# Mutating an antibody Fv against HU-beta

The target was DNA-binding protein HU-beta from the Terrabacteria group.

Target sequence: MNQRELAWQVAKQLDYNKADVEEIIDCFLRNITTAMAAGEKVRLVGFGIFETHNRAGREGRNPQTGEKIFIPETKTPAFIAGRVLKDAVKHTPQTETPPLS

Starting Fv, with heavy (HC) and light (LC) chains each numbered sequentially: VH: EVQLQESGPSLVKPSQTLSLTCSVTGDSISRTAWSWIRKFPGNKLEYMGYITIRGKTRYHPSLKSRISITRDTSKNQYYLQLNSVTTEDTATYYCARDPLDYWGQGTSVTVSS VL: DIVLTQSPATLSVTPGDSVSLSCRASQSVDFLLHWYQQKSHESPRLLIKYITTRASGIPSRFSGSGSGTDFTLSINSVETEDFGMYFCQQDEKHISTFGGGTKLEIK

Structure prediction before any mutation:
């Protein structure tokens, strides 16, 4: 499933214009990117947390020359799934769908 | 697994109201959109309309004046009402989950005096 | 309304033949084109969604292609269980339309 297909599903499930939903999702993702690039966490209740992990700078070696080099600090985006999402992926309800909440 | 079952009369007189029930098991009707589709003699399919997660409805423009789709989430059922029927409403009626991945068995309805 | 024209209306083949069914839309339906199979006395069954994606449990001999207004359902090496009606559906509008169908029958 790609982003356009997901947008269409959302649009149908809510009876919204699909182009508007596409724009909303695109803007949503852009705002997550911008917030994370600024060092902020994006916490989505019932889903998970988007955050940036830092790897400290360290000393290494040039693999071609053997010369000591400094490997600078790097920032890596990460997603930490929340319990509700983990449980949904691990288990499928057998006969009932939870109430909308 | 998701199952849908239509129920209602097989014969309706002209000018009366056709009322059908779709009973759903294996999924909650409040989680997605649900549709009514009919197949005319001659194998023509018509998408009649749907009801959404929030209970909003959208109808085929040609039916808008006489169609109503409603639901009862406590019974996990949704309903079709079609007012002022004519012989041209003779068809097999299906309920289905959007995006039409699960269909009921269909119920044949004849409109005749 | 978006009109979907399917051709041919009837396609007579021998099991083992490979066939293509055409669906032409009166205007662009973007990626929102789906295919259904309906055998005698059965409900329609989703085969292909979003032009090319096989639905769950659909054999790999079924494939979809096309773009914009011209779409094709292909069946590689038709089997005896494949005979029946085939419909295309557009979802570009909130109220969908279906094609008139192609009957696939034994020669």
């Amino acid at each position: 499933m790609n982003q356009r297909e997901l947008a269409w599903q959302v649009a149908k499930q809510l009876d919204y214009n699909k182009a508007d939903v596409e724009e909303i999702i695109d803007c949503f993702l852009r705002n997550i990117t911008t917030a994370m690039a600024a060092g902020e966490k994006v916490r989505l209740v019932g889903f998970g947390i988007f955050e940036t992990h830092n790897r400290a700078g360290r000393e290494g070696r040039n693999p071609q020359t053997g010369e000591k080099i400094f490997i600078p600090e790097t920032k890596t985006p990460a997603f930490i799934a929340g319990r509700v999402l983990k449980d949904a992926v691990k288990h499928t309800p057998q006969t009932e769908t939870p109430p909308l909440s | 697994e998701v199952q849908l079952q239509e129920s209602g009369p097989s014969l309706v007189k002209p000018s009366q109201t056709l009322s059908l029930t779709c009973s759903v098991t294996g999924d909650s009707i409040s989680r997605t959109a649900w549709s009514w589709i009919r197949k005319f003699p001659g194998n023509k399919l018509e998408y009649m309309g749907y009801i959404t997660i929030r209970g909003k409805t959208r109808y085929h423009p040609s039916l808008k004046s006489r169609i109503s789709i409603t639901r009862d989430t406590s019974k996990n059922q949704y309903y079709l009402q079609l007012n002022s029927v004519t012989t041209e409403d003779t068809a097999t009626y299906y309920c289905a989950r959007d995006p039409l991945d699960y269909w009921g068995q269909g119920t044949s309805v004849t409109v005749s005096s | 309304d978006i009109v979907l024209t399917q051709s041919p209306a009837t396609l007579s083949v021998t099991p083992g033949d490979s066939v293509s069914l055409s669906c032409r839309a009166s205007q662009s339906v973007d990626f929102l084109l789906h295919w259904y199979q309906q055998k005698s006395h059965e409900s329609p069954r989703l085969l292909i969604k979003y032009i090319t994606t096989r639905a769950s449990g659909i054999p790999s001999r079924f494939s979809g292609s096309g773009s914009g207004t011209d779409f094709t359902l292909s069946i590689n090496s038709v089997e005896t269980e494949d005979f029946g009606m085939y419909f295309c559906q557009q979802d570009e509008k909130h109220i969908s339309t279906f094609g008139g169908g192609t009957k696939l029958e034994i020669k």

All structures were modeled, so every effect on binding described here is a prediction rather than a measurement.

## Step 1: HC D98N

HC D98N, in CDR-H3, was predicted to be tolerated, and the starting design remained the reference. Asparagine still packed against target K12 but gave up the salt bridge, suggesting that this charge pair contributed little overall.

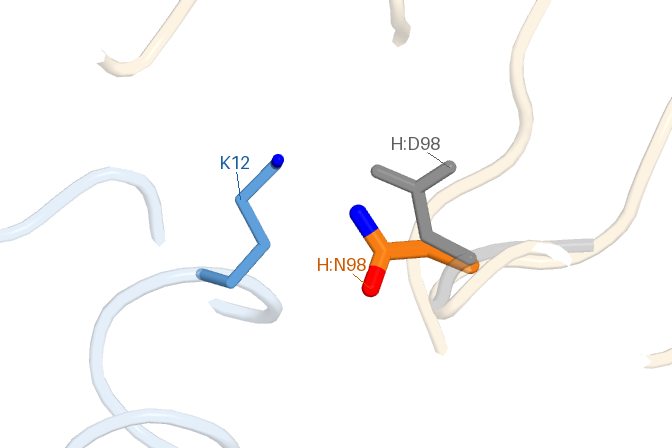
HC D98N beside target K12, with the old side chain (gray) overlaid on the new pose, the new one orange and the target blue. Throughout, dashed lines are the polar contacts of just the one model drawn; only those that persist from model to model count as bonds in the text.

## Step 2: HC R31L+D98F

HC R31L+D98F was favored by the calculation and became the reference. In CDR-H1, leucine only grazed target Q13, as arginine had. F98 traded the K12 salt bridge for packing across Q9, K12 and Q13 on the target's helix. That broader coverage may explain the gain, although the mutations were not separated.

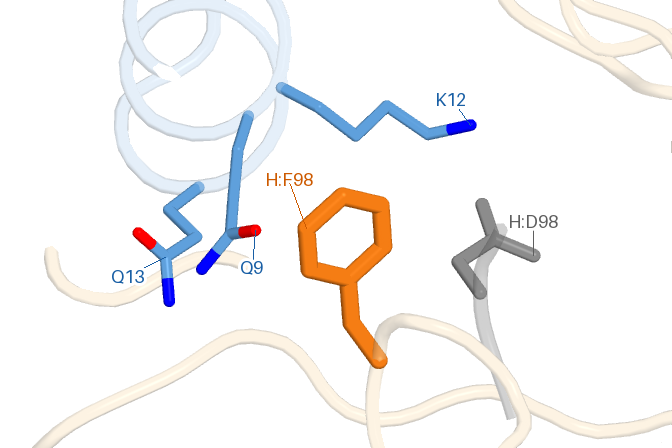
HC D98F with target Q9, K12 and Q13.

## Step 3: HC A33L

HC A33L, in CDR-H1, brought a predicted gain and was carried forward. Alanine had scarcely reached target Q13, whereas leucine packed against both K12 and Q13, probably filling space beside their aliphatic stems. HC K56 also gained a salt bridge to target D15.

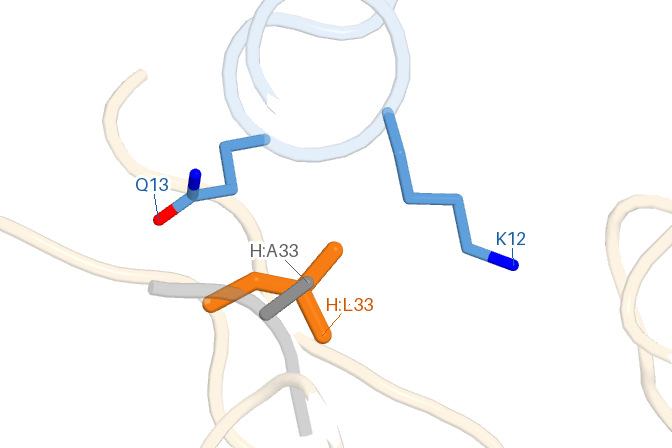
HC A33L with target K12 and Q13.

## Step 4: LC Y50F

LC Y50F, in CDR-L2, ranked level with the reference and was not kept. Phenylalanine lost the hydrogen bond to target Q9 but still packed on E5 and Q9, and added W8. The hydroxyl appeared dispensable.

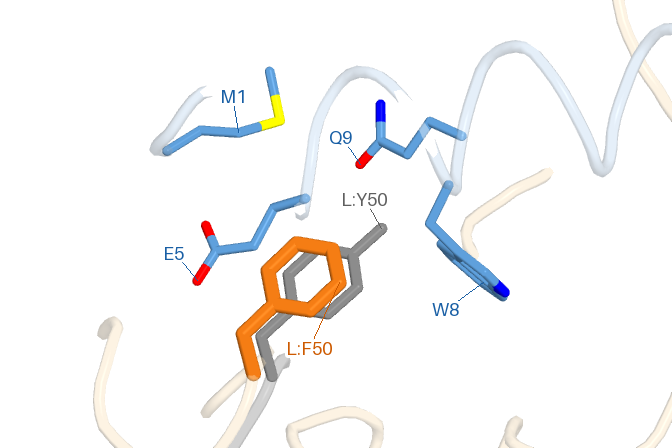
LC Y50F with target M1, E5, W8 and Q9.

## Step 5: HC L33I+Y50N

HC L33I+Y50N caused a large predicted loss and was dropped. Isoleucine preserved packing on target K12 and Q13, but N50 in CDR-H2 lost tyrosine's hold on K12. HC I53 also lost its backbone hydrogen bond to Q13 and its packing on L14. Either mutation could have unsettled this loop.

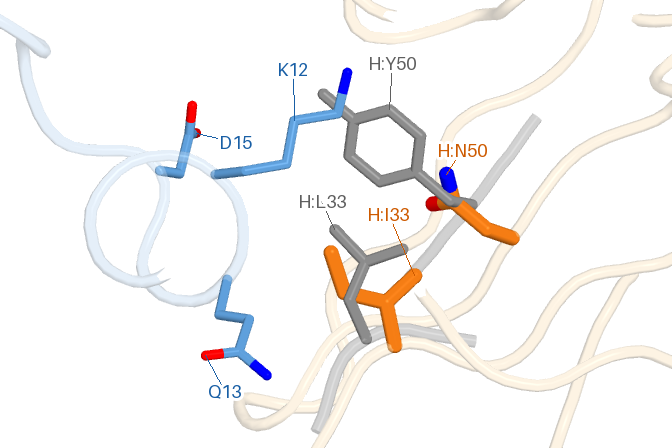
HC L33I+Y50N with target K12, Q13 and D15.

## Step 6: HC R54Q+R58Y

HC R54Q+R58Y, both in CDR-H2, gave a poorer predicted binder, leaving the reference unchanged. R54 had packed on target L14 and Y16 and hydrogen-bonded to Y16; the shorter glutamine hardly reached either. Y58 replaced a salt bridge to target D15 with a hydrogen bond and packing. Lost reach, lost charge or both could have been responsible.

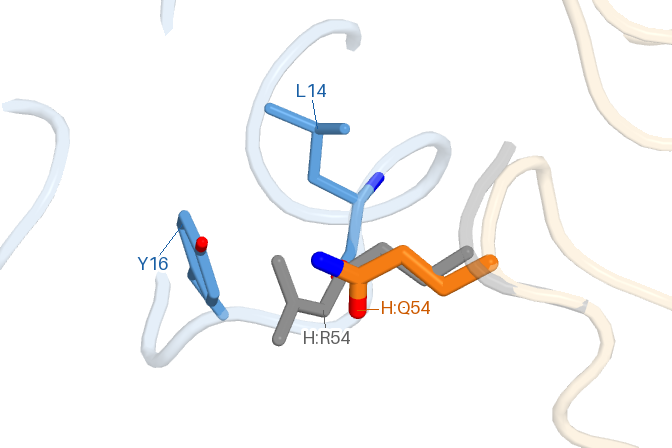
HC R54Q with target L14 and Y16.

## Step 7: LC K49M+E92L

LC K49M+E92L was neutral in the calculation and was set aside. Framework K49 had only brushed target M1, and methionine made no lasting contact. In CDR-L3, L92 had a backbone hydrogen bond to target K18 in place of glutamate's salt bridge, which therefore seemed replaceable.

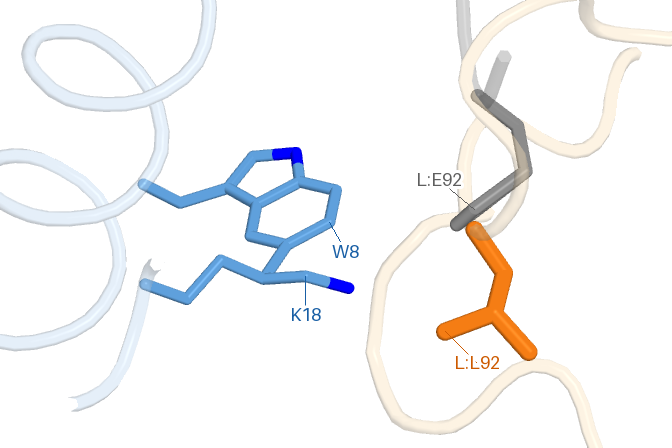
LC E92L with target W8 and K18.

## Step 8: LC Y50L

LC Y50L ranked lower than the reference and was discarded. Leucine packed on target E5 and W8 but lost Q9 entirely. Since phenylalanine had been tolerated, the likely requirement was a ring large enough to reach Q9.

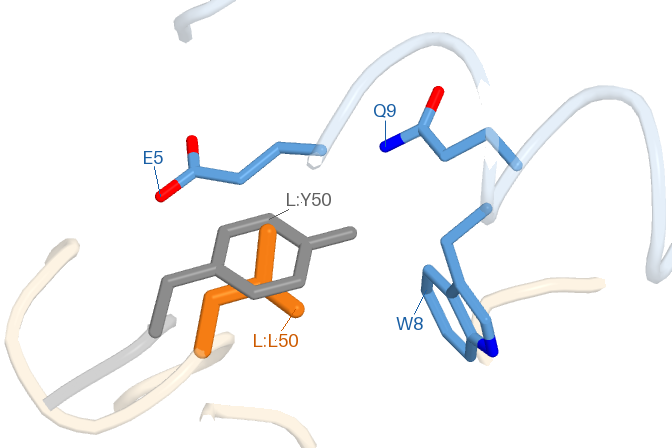
LC Y50L with target E5, W8 and Q9.

## Step 9: HC K56I+F98D

HC K56I+F98D was disfavored by the calculation and not retained. I56, in CDR-H2, still packed on target D15, without the salt bridge. D98 restored the K12 salt bridge but surrendered Q9 and Q13. The pose shifted, and LC Y50 also lost target Q9. The restored charge pair apparently could not offset these losses.

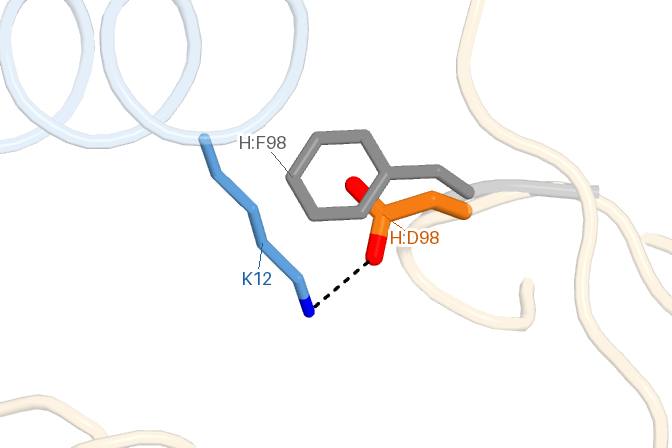
HC F98D with target K12, the old binder superimposed on the new pose.

## Step 10: HC K56I+LC H94Q

HC K56I+LC H94Q was predicted to be advantageous and became the reference. I56 again kept only packing on target D15, while Q94 in CDR-L3 preserved histidine's backbone hydrogen bond to K12. Elsewhere, HC Y50 gained a hydrogen bond to K12 and HC R54 one to the L14 backbone, while LC D91 lost its K12 salt bridge. The benefit may have been indirect and could not be assigned to either mutation. This result also made F98D the likelier cause of the preceding loss.

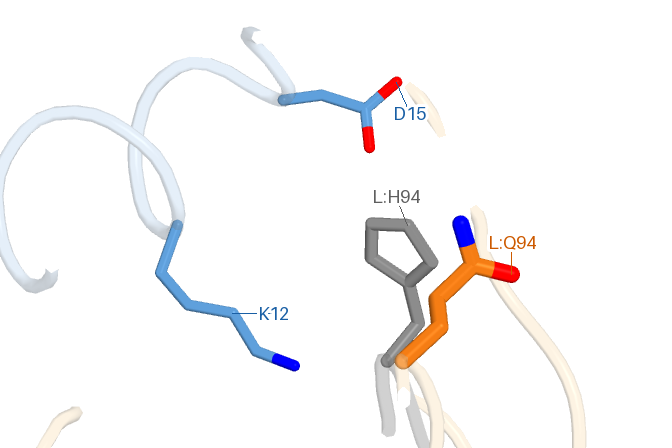
LC H94Q with target K12 and D15.

## Step 11: LC F31L

LC F31L, in CDR-L1, was predicted to be damaging, so the reference stood. Phenylalanine had spanned target R4, E5 and W8, but leucine touched only W8. HC F98 also lost its packing on W8, suggesting that the LC ring helped seat both chains.

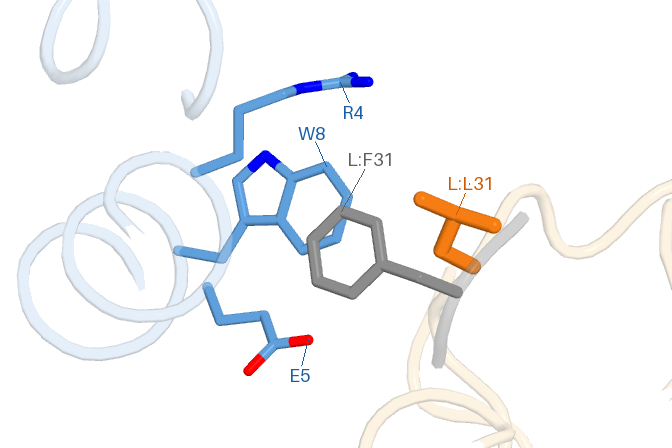
LC F31L with target R4, E5 and W8.

## Step 12: LC F31I

LC F31I was a poorer predicted binder and was not adopted. Isoleucine reached target E5 and W8 but missed R4, and both HC F98 and LC Y50 lost W8. Hydrophobicity without the broad ring seemed insufficient.

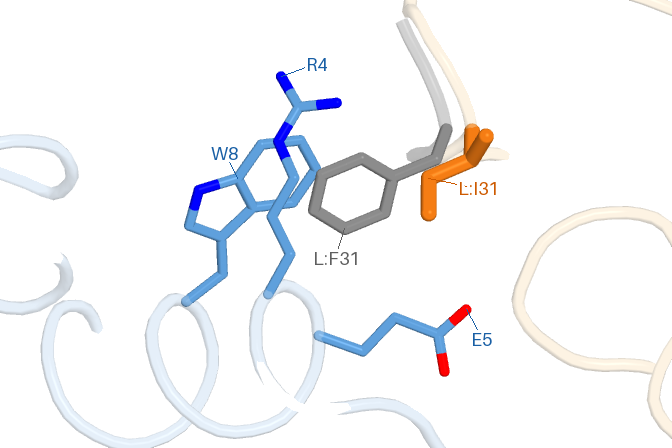
LC F31I with target R4, E5 and W8.

## Step 13: HC L33D+LC D91N

HC L33D+LC D91N ranked far lower and was abandoned. HC L33 had packed on target K12 and Q13, and LC D91, in CDR-L3, on W8. The mutant could not be placed reliably, so contacts offered no explanation. Burying a charge at HC 33 may have been costly, but D91N could have contributed.

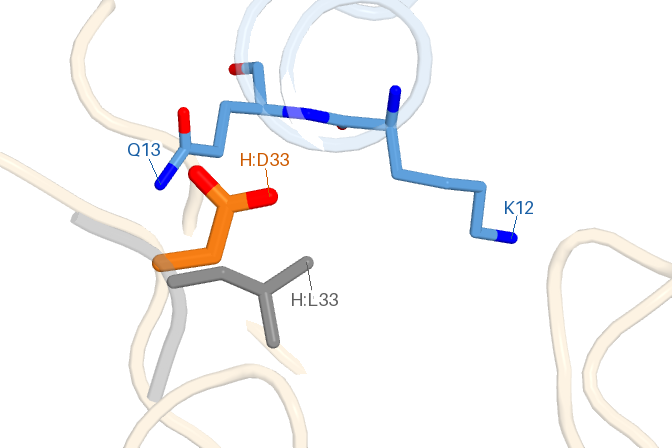
HC L33D with target K12 and Q13.

## Step 14: LC Q94E

LC Q94E produced no clear predicted gain or loss, and glutamine stayed. The backbone hydrogen bond to target K12 persisted, perhaps explaining why a like charge near target D15 was tolerated.

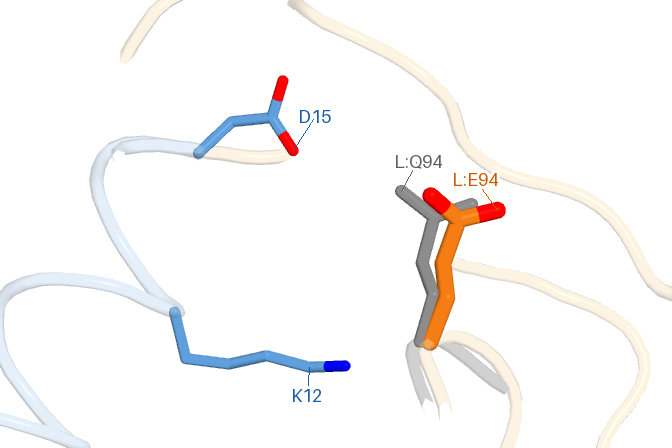
LC Q94E with target K12 and D15.

## Step 15: HC I53L+LC F31L

HC I53L+LC F31L was strongly disfavored by the calculation and was dropped. LC L31 again touched only target W8. HC L53, in CDR-H2, kept packing on Q13 and L14 but lost the backbone-to-backbone hydrogen bond to Q13. The loss exceeded that of F31L alone, implying an added cost from I53L.

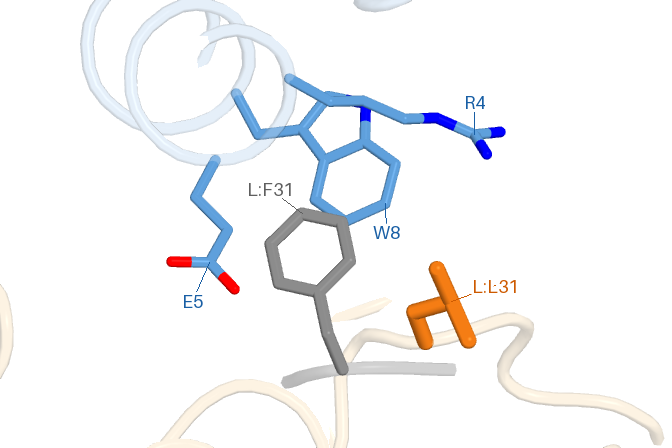
LC F31L with target R4, E5 and W8.

## The final design

The best design, from step 10, carried HC R31L+A33L+K56I+D98F and LC H94Q. It was a much better predicted binder than the start, with a moderately confident interface.

Final sequence: VH: EVQLQESGPSLVKPSQTLSLTCSVTGDSISLTLWSWIRKFPGNKLEYMGYITIRGITRYHPSLKSRISITRDTSKNQYYLQLNSVTTEDTATYYCARFPLDYWGQGTSVTVSS VL: DIVLTQSPATLSVTPGDSVSLSCRASQSVDFLLHWYQQKSHESPRLLIKYITTRASGIPSRFSGSGSGTDFTLSINSVETEDFGMYFCQQDEKQISTFGGGTKLEIK

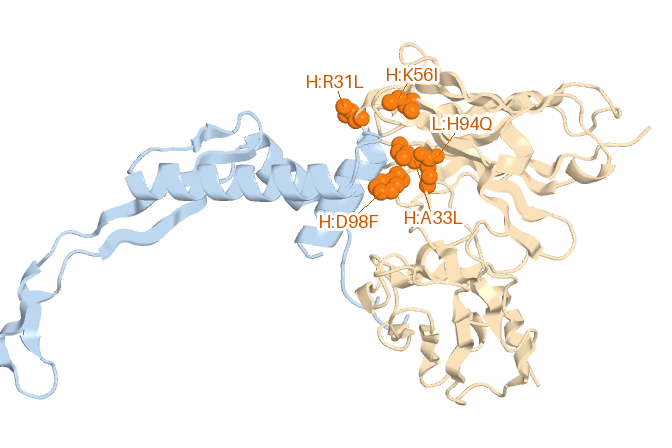
The final complex, with the target pale blue, the binder pale orange and side chains changed from the start as orange spheres.

## What the target wants

The predictions favored broad packing along the target's helix from R4 to L14. On the LC side, that meant phenylalanine at 31 over target R4, E5 and W8, and tyrosine or phenylalanine at 50 reaching Q9. On the HC side, leucine at 33 covered target K12 and Q13, and the best designs had phenylalanine at 98 spanning Q9 to Q13.

Evidence from paired mutations also supported keeping HC Y50 against target K12, I53 with its backbone bond to Q13, and R54 and R58 facing the D15–Y16 loop. Salt bridges from HC 56, HC 98 and LC 92 appeared expendable, and LC 94, which bonded through its backbone, accepted different polar side chains.

The calculations argued against aliphatic replacements for the LC rings at 31 and 50 and, less certainly, against aspartate at HC 33 or 98 and a small polar residue at HC 50.